A binder for this site has to satisfy two kinds of chemistry at once. The target offers an exposed strand whose backbone can pair with another strand, and around it lie greasy and aromatic side chains that favor nonpolar contact. Close by sits a cluster of acidic residues, which calls for positive charge. A side chain that suits one patch can be wrong a few ångströms away, so the question at every position is which neighbor it actually meets.

The target is an NrdH-redoxin from Micrococcaceae, one of a family of small redox proteins that supply electrons to ribonucleotide reductase. The binder is a 93-residue miniprotein.

Target sequence: MCLAQRKKPSVDLKLLTKPECHLCAAAKQTMDEITSEYNIGWQEISTTDHPELAEQFAEEIPVLFINDKQRDFWVIDPARLRLMIEAGLES

Starting binder sequence: GLHSNRGILKFKVAPGREEEVLRIVNSIIARLLKIPKVSRVEARIRDKGIILIIAALDDKDSLAVIKRFLEAVREEVSKIPAVKDIEIILKAN

A model of the two together, with the target as the first chain:
Amino acid sequence: MCLAQRKKPSVDLKLLTKPECHLCAAAKQTMDEITSEYNIGWQEISTTDHPELAEQFAEEIPVLFINDKQRDFWVIDPARLRLMIEAGLES
Amino acid sequence: GLHSNRGILKFKVAPGREEEVLRIVNSIIARLLKIPKVSRVEARIRDKGIILIIAALDDKDSLAVIKRFLEAVREEVSKIPAVKDIEIILKAN
């Protein structure tokens, strides 16, 4: 892969979590592991600070948003996350 | 804002039959989702006696596509004797 740096990569990663969330710890671990491979960050969004999101996404948390669109939920698939990050970095 | 078009198919399962029904549901989903162009679809046991199936889109697909898919799933799931009270909920952001 020959990547010419044209502009700052615009892969915005957010994980919506809640307190007492069985699946959230594993999802955060996957986010940490995969994003470190690409030297990029991600943002945790807690329902504690966003009760409207708790209502909207109650059945799906944890939810992965990439560029503000839901791309994964519950168990974050590392292979799929890698592919989506790579696609975002290439654009 | 955060954006998501998705649908939820929720149903009750006779207690103790959840894992058996989930295996059947995953087989149904695999058959109906032949071409992996569009949706992320997952099923899980939510609580004792309740299974959820969530279909969420990766790209521009509309709620109509999600609805048609979940209706096909509902048709198959309704044939499972241990299943009752099937509900589809469509959500857009």
């Amino acid at each position: 892969m020959c990547l010419a740096q044209r502009k700052k990569p615009s892969v915005d990663l957010k994980l919506l979590t809640k307190p007492e969330c069985h699946l959230c710890a594993a999802a955060k671990q996957t986010m940490d592991e995969i994003t470190s491979e690409y030297n990029i960050g991600w943002q945790e969004i807690s329902t504690t600070d966003h009760p409207e999101l708790a209502e909207q996404f109650a059945e799906e948390i944890p939810v992965l948003f990439i560029n503000d669109k839901q791309r994964d939920f519950w168990v974050i698939d590392p292979a799929r996350l890698r592919l989506m990050i790579e696609a975002g970095l290439e654009s | 804002g955060l954006h998501s078009n998705r649908g939820i198919l929720k149903f009750k399962v006779a207690p103790g039959r959840e894992e058996e029904v989930l295996r059947i549901v995953n087989s149904i989903i695999a058959r109906l989702l032949k071409i992996p162009k569009v949706s992320r679809v997952e099923a899980r046991i939510r609580d004792k006696g309740i299974i959820l199936i969530i279909a969420a889109l990766d790209d521009k697909d509309s709620l109509a596509v999600i609805k048609r898919f979940l209706e096909a799933v509902r048709e198959e799931v309704s044939k499972i004797p241990a299943v009752k009270d099937i509900e589809i909920i469509l959500k857009a952001n």

In the starting model, binder strand 1 ran along the target's strand, with the backbone of H3 pairing with the backbones of target D68 and Q70. Binder R6 and R46 formed salt bridges with target E60 and E59, and R40 did the same with target D72. Binder L2 sat on target L53, F65 and D68, while E42, R44, L52 and I54 covered target F73 and W74 between them. All structures and binding outcomes here were computed by a model, not measured.

The first mutant carried three replacements: L to F at position 2, in the loop before strand 1; R to N at position 44, in strand 2; and K to R at position 91, in strand 4. Modeling suggested that, upon these changes, the binder retained its affinity for the target, so the starting design stayed the reference. F2 kept its contact with target L53 and F65 and added K14 and F57, but no longer touched D68. N44 still rested on target W74, and R91 kept the side-chain hydrogen bond to the backbone of Q56. Swapping one nonpolar or basic group for another probably changed little, though the trio cannot show whether small effects cancelled.

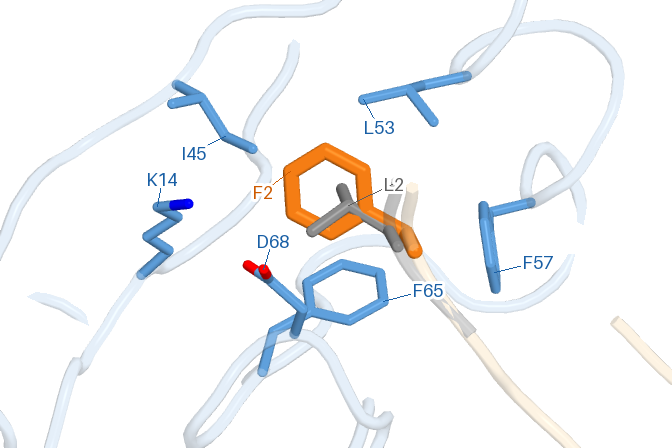
Binder position 2 after L to F (old side chain gray, new one orange), with target residues K14, L53, F57, F65 and D68 in blue. Dashes in these pictures mark polar contacts in a single prediction; some don't hold up in repeat predictions, and the text doesn't count them.

Next came a single replacement, A to L at position 55 in strand 3. Predicted binding after this change was far worse than that of the reference, which stayed as it was. A55 had no steady contact with the target, and the model could not place the mutant reliably, so there are no new contacts to read. A larger side chain may simply have had no useful place to go in that arrangement.

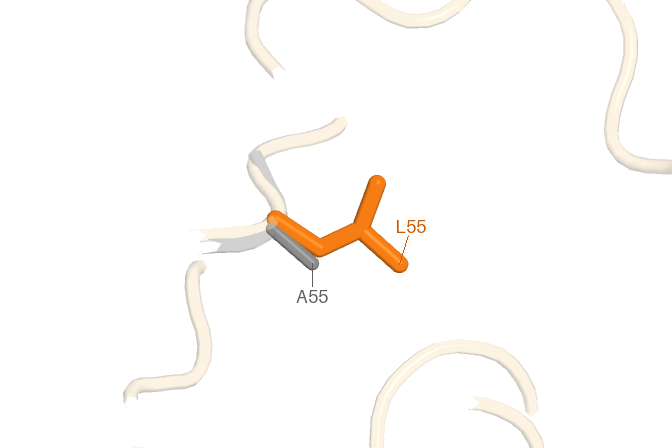
Binder position 55 with A to L, laid onto the earlier design's pose, where no target residue is close enough to be drawn.

The following mutant changed E to A at position 42, in strand 2. For the binder in complex with the target, this was predicted to be an affinity-enhancing change, and A42 became part of the reference. E42 had lain against target F73 and W74, and A42 still touched both. The likely gain was the removal of a negative charge from an aromatic surface where it had no recorded partner.

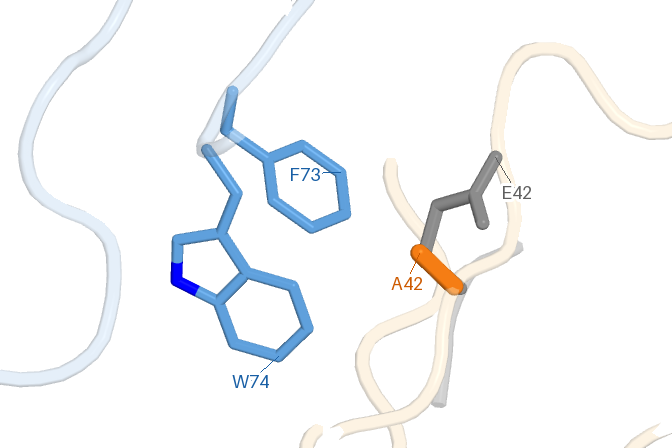
Binder position 42 after E to A, beside target residues F73 and W74.

Position 44, two residues along the same strand, was then changed from R to V. For this variant, the interface with the target was predicted to bind no differently, and R44 remained in the reference. Both side chains lay against target W74. Elsewhere, binder K10 gained a salt bridge with target E59 and I51 began to touch E59, while L52 lost its contact with E59 and I54 its contact with E60. A short nonpolar group seemed an adequate substitute for arginine here, but no more than that.

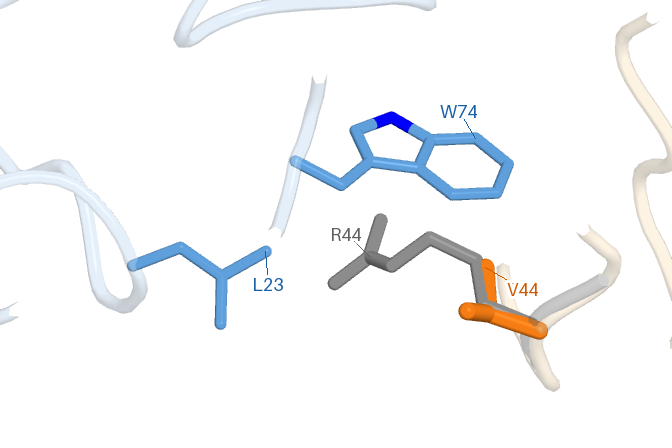
Binder position 44 after R to V, near target residues L23 and W74.

Another trio followed: L to Y at position 2, A to I at position 42, and D to A at position 59, in the loop after strand 3. Modeling suggested that, upon these changes, the binder lost affinity for the target, so none was kept. Y2 actually gained a hydrogen bond to target K14 and touched I45 as well. I42 covered the same F73 and W74 as A42, and position 59 had no steady contact before or after. The contacts do not explain the loss, and the grouping leaves open which replacement caused it.

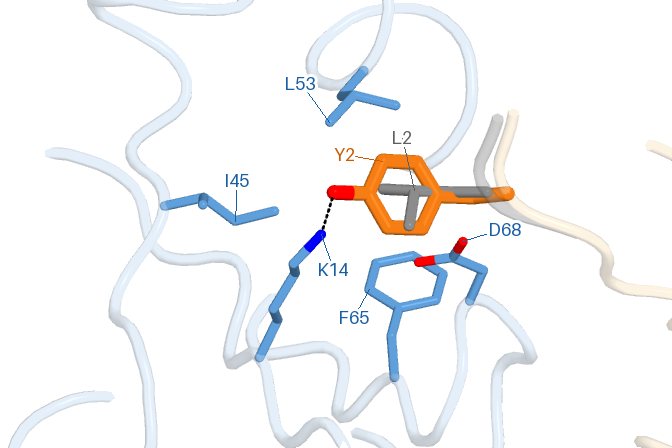
Binder position 2 after L to Y, with target residues K14, I45, L53, F65 and D68.

The next mutant altered three positions facing the acidic patch: R to Y at position 6, in strand 1; R to M at position 46, in strand 2; and L to M at position 52, in strand 3. Predicted binding after these changes was far worse than that of the reference, which was left unchanged. R6 had bridged target E60, bonded to the backbone of Q56 and covered F57, while R46 had bridged E59. The model gave no dependable placement for the mutant. Losing two positive charges opposite acids is a plausible cause, but L52M cannot be excluded.

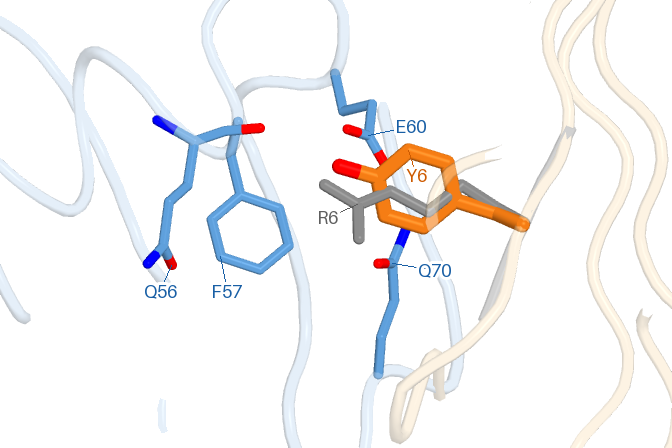
Binder position 6 with R to Y, laid onto the earlier design's pose near target residues Q56, F57, E60 and Q70.

Four replacements were then made together: L to E at position 2, H to A at position 3, R to N at position 44, and A to E at position 56, in strand 3. For the binder in complex with the target, this combination was predicted to be a strongly affinity-reducing change, and the reference stood. L2 had covered target L53 and F65, and A56 had only grazed Q70 and F73. Again the mutant had no trustworthy pose. Placing acids beside nonpolar target groups probably hurt, although the four effects cannot be separated.

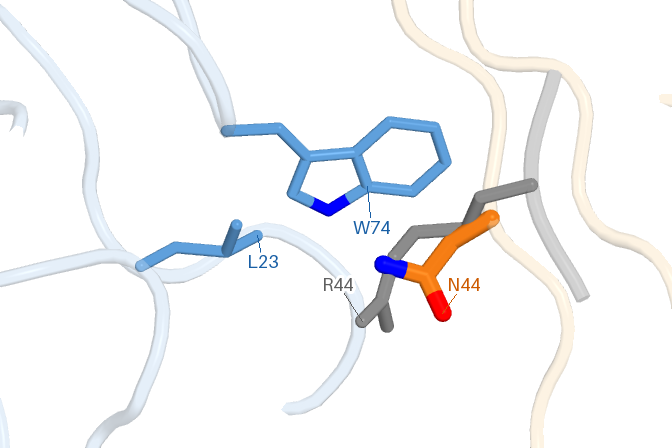
Binder position 44 with R to N, laid onto the earlier design's pose near target residues L23 and W74.

Position 44 was tried again, alone, this time from R to M. For this variant, the interface with the target was predicted to bind better, and M44 entered the reference. Like R44 and V44, M44 lay against target W74. Around it, R46 now bonded to the backbone of E59, and I51 touched both E59 and W74, while L52 and I54 gave up some contacts with the acids. Methionine is nonpolar like valine but longer, which may let it cover the tryptophan more fully.

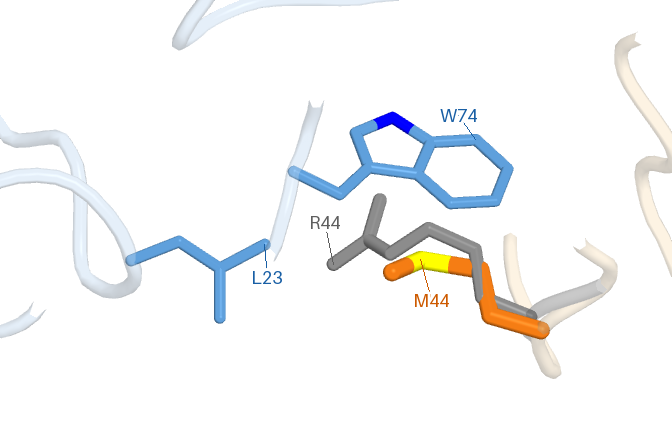
Binder position 44 after R to M, near target residues L23 and W74.

The next trio was R to F at position 6, I to L at position 8, also in strand 1, and D to E at position 59. Modeling suggested that, upon these changes, the binder lost much of its affinity for the target, and nothing was carried forward. F6 still touched target F57 and E60 but had neither the salt bridge to E60 nor the bond to the backbone of Q56. L8 kept its contact with E59, while I51 and I53 lost theirs. The lost charge at position 6 is a reasonable suspect, not an isolated one.

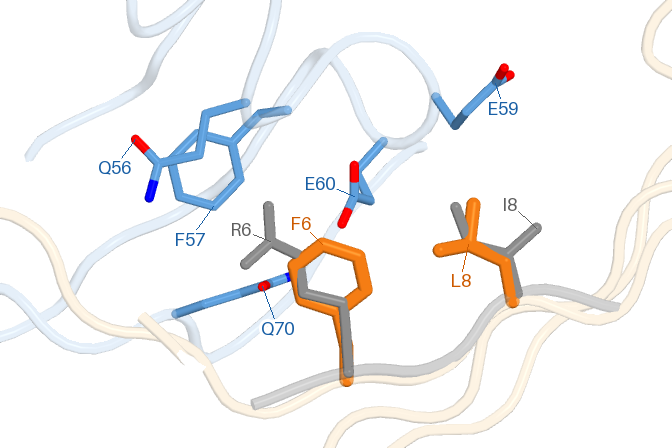
Binder positions 6 and 8 after R to F and I to L, with target residues Q56, F57, E59, E60 and Q70.

Four more replacements came as a set: H to Q at position 3, A to L at position 55, L to I at position 63, in helix 2, and K to S at position 84, in a loop. Predicted binding after these changes was better than that of the reference, and all four were kept. Q3 preserved the backbone pairing with target D68 and Q70. In this reference, A55 already grazed Q70 and F73, and L55 now covered both, along with R71. Positions 63 and 84 had no steady contact. The added nonpolar surface at 55 may have helped, but the set does not prove it.

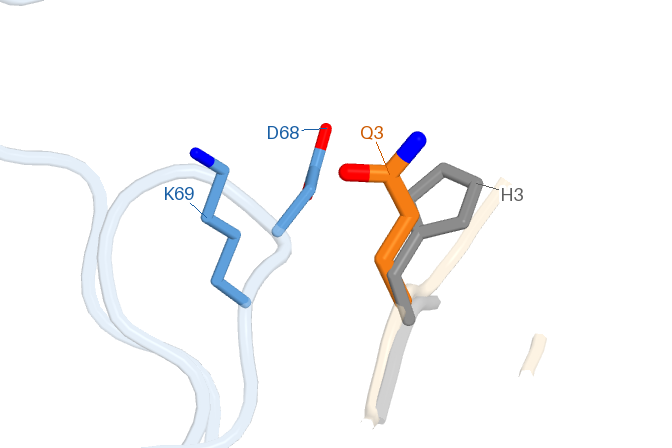
Binder position 3 after H to Q, beside target residues D68 and K69.

Tyrosine then returned at position 2, as L to Y, together with L to Y at position 32, in helix 1, and V to R at position 65, in helix 2. For the binder in complex with the target, this trio was predicted to be an affinity-enhancing change, and all three joined the reference. Y2 kept target L53, F65 and D68 and added K14, through both contact and a hydrogen bond. Positions 32 and 65 did not touch the target. Tyrosine's mix of ring and hydroxyl fits a site that is part greasy and part polar, though its share of the gain is unknown.

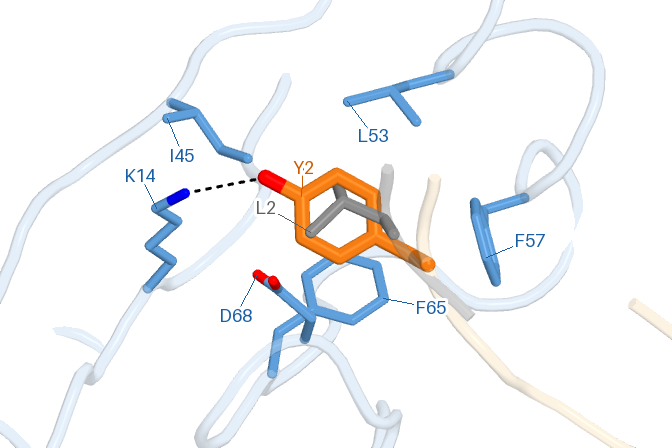
Binder position 2 after L to Y in the updated design, with target residues K14, I45, L53, F57, F65 and D68.

A single replacement followed, I to D at position 8. For this variant, the interface with the target was predicted to bind worse, so I8 stayed. I8 had rested against target E59, whereas D8 placed a negative charge near E60. Binder K91 also moved from its bond with the backbone of Q56 to a salt bridge with E60. Repulsion between like charges is the simplest explanation.

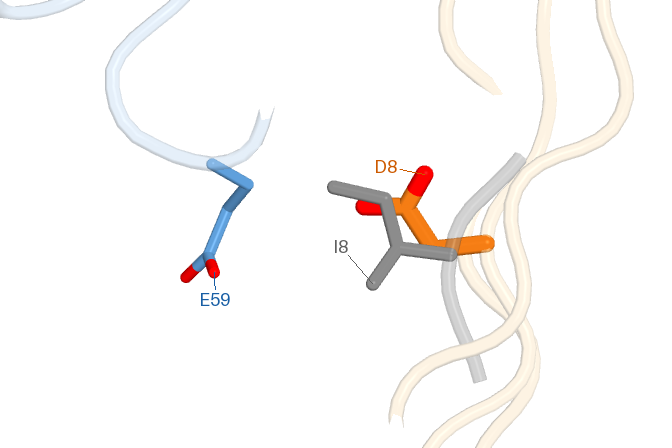
Binder position 8 after I to D, beside target residue E59.

Two residues further along strand 1, K was changed to R at position 10. Modeling suggested that, upon this change, the binder retained its affinity for the target, and the reference kept K10. Both side chains formed a salt bridge with target E59. Either positive charge appears to do the job.

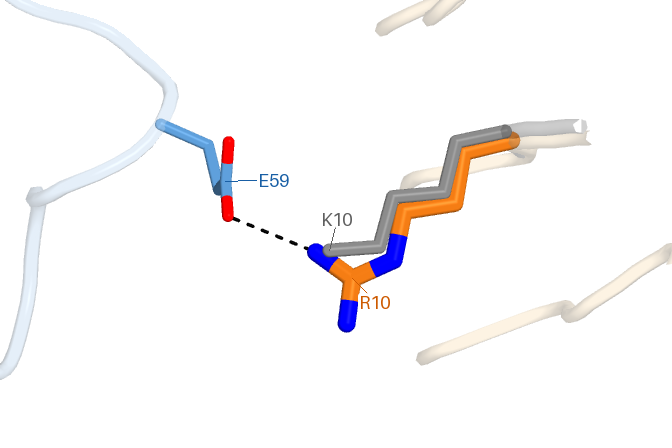
Binder position 10 after K to R, beside target residue E59.

Position 44 was revisited with M to G. Predicted binding after this change was worse than that of the reference, which kept M44. Glycine made only marginal contact with target W74, and the salt bridge between binder D59 and target K69 also disappeared. Losing the side chain that covered the tryptophan likely accounts for at least part of the drop.

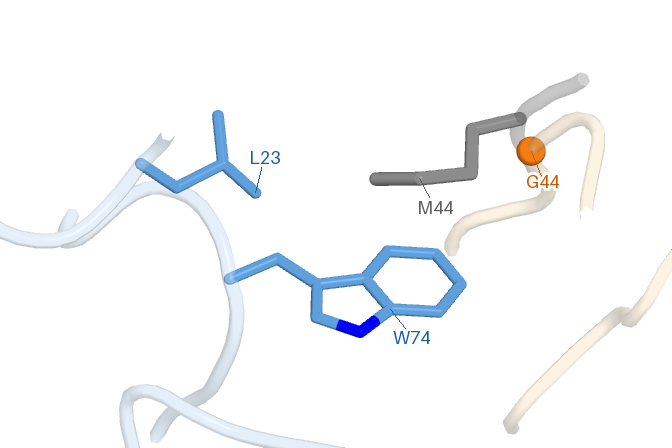
Binder position 44 after M to G, near target residues L23 and W74.

The next mutant isolated position 6, with R to I. For the binder in complex with the target, this was predicted to be a strongly affinity-reducing change, and R6 was retained. I6 touched target E60 and Q70 but lost the salt bridge to E60, the bond to the backbone of Q56 and the contact with F57. Its neighbors shifted too, with Y2 leaving K14 and Q3 losing its backbone pairing with D68. An uncharged side chain cannot replace arginine's attraction to the acid.

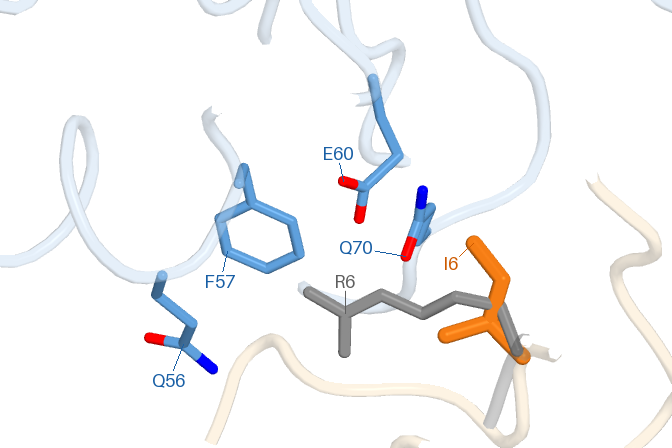
Binder position 6 after R to I, with target residues Q56, F57, E60 and Q70.

Three positions changed at once in the following mutant: Y to F at position 2, R to K at position 6, and R to L at position 40, in strand 2. For this variant, the interface with the target was predicted to bind far worse, and the reference was unchanged. F2 lost the hydrogen bond to target K14. K6 kept the salt bridge with E60 but bonded to Q70 instead of the backbone of Q56. L40 still touched D72 and F73 but lost the salt bridge to D72 and the bonds to the backbones of F73 and V75. The shared theme is lost polar contact, with no way to divide the blame.

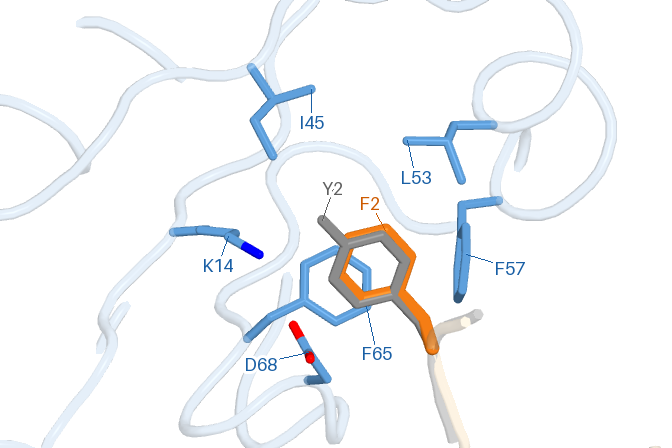
Binder position 2 after Y to F, with target residues K14, I45, L53, F57, F65 and D68.

Another group combined Y to F at position 2, I to V at position 8, R to Q at position 46, and L to Y at position 57, in the loop after strand 3. Modeling suggested that, upon these changes, the binder lost much of its affinity for the target, and none was adopted. F2 again lacked the bond to K14, and V8 made only slight contact with E59. Q46 lost both the salt bridge and the backbone bond to E59, while Y57 lost its own backbone's bond to R71. Weaker contact at all four positions fits the result, but does not rank them.

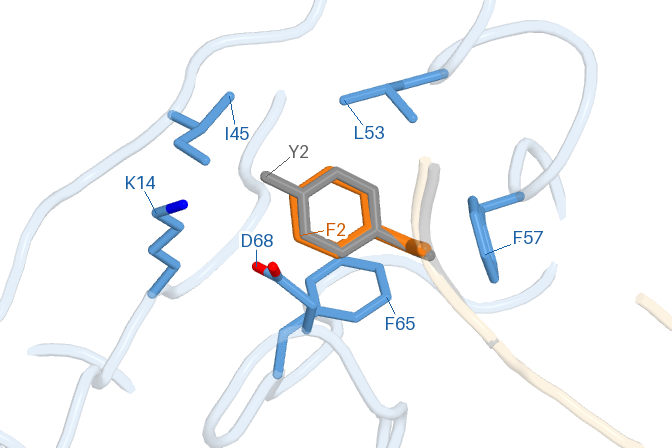
Binder position 2 after Y to F in the four-replacement mutant, with target residues K14, I45, L53, F57, F65 and D68.

The best design overall was therefore the one reached with Y2, Y32 and R65, which also carried Q3, A42, M44, L55, I63 and S84. Its predicted binding was far better than that of the starting design, and its modelled interface was confident.

Best binder sequence: GYQSNRGILKFKVAPGREEEVLRIVNSIIARYLKIPKVSRVAAMIRDKGIILIILALDDKDSIARIKRFLEAVREEVSKIPAVSDIEIILKAN

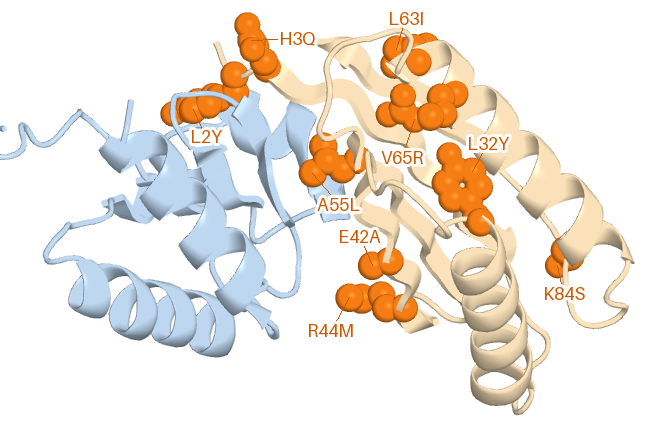
The whole complex, with the target in pale blue, the binder in pale orange, and the side chains that differ from the start as orange spheres.

What the predictions favor, then, is a binder that matches each patch of this target separately. Against the acids, position 6 needs arginine: isoleucine alone was costly, and tyrosine, phenylalanine and lysine all appeared in groups that fared far worse. Position 10 needs a positive charge, and lysine and arginine served equally well. Arginine is also the safer choice at 46, opposite E59, and at 40, opposite D72, though both were tested only within groups.

Against F73 and W74, position 42 favors a small, uncharged alanine over glutamate. Position 44 favors methionine; valine merely matched arginine, and glycine was worse than methionine. Position 8 should stay nonpolar, with isoleucine the best supported, and an acid there should be avoided.

Some lessons are less certain. Tyrosine at position 2 suits the mixed surface around K14, L53 and F65, yet it appeared in one losing group as well as a winning one. Leucine at 55 failed alone early on, then belonged to a winning set once that position had come to face the target, so the same replacement can deserve a second look after the interface shifts. At position 3, the backbone pairing with D68 and Q70 is the feature to preserve. Above all, the predictions argue against putting negative charge near E59 and E60, or trading away the arginine that holds them.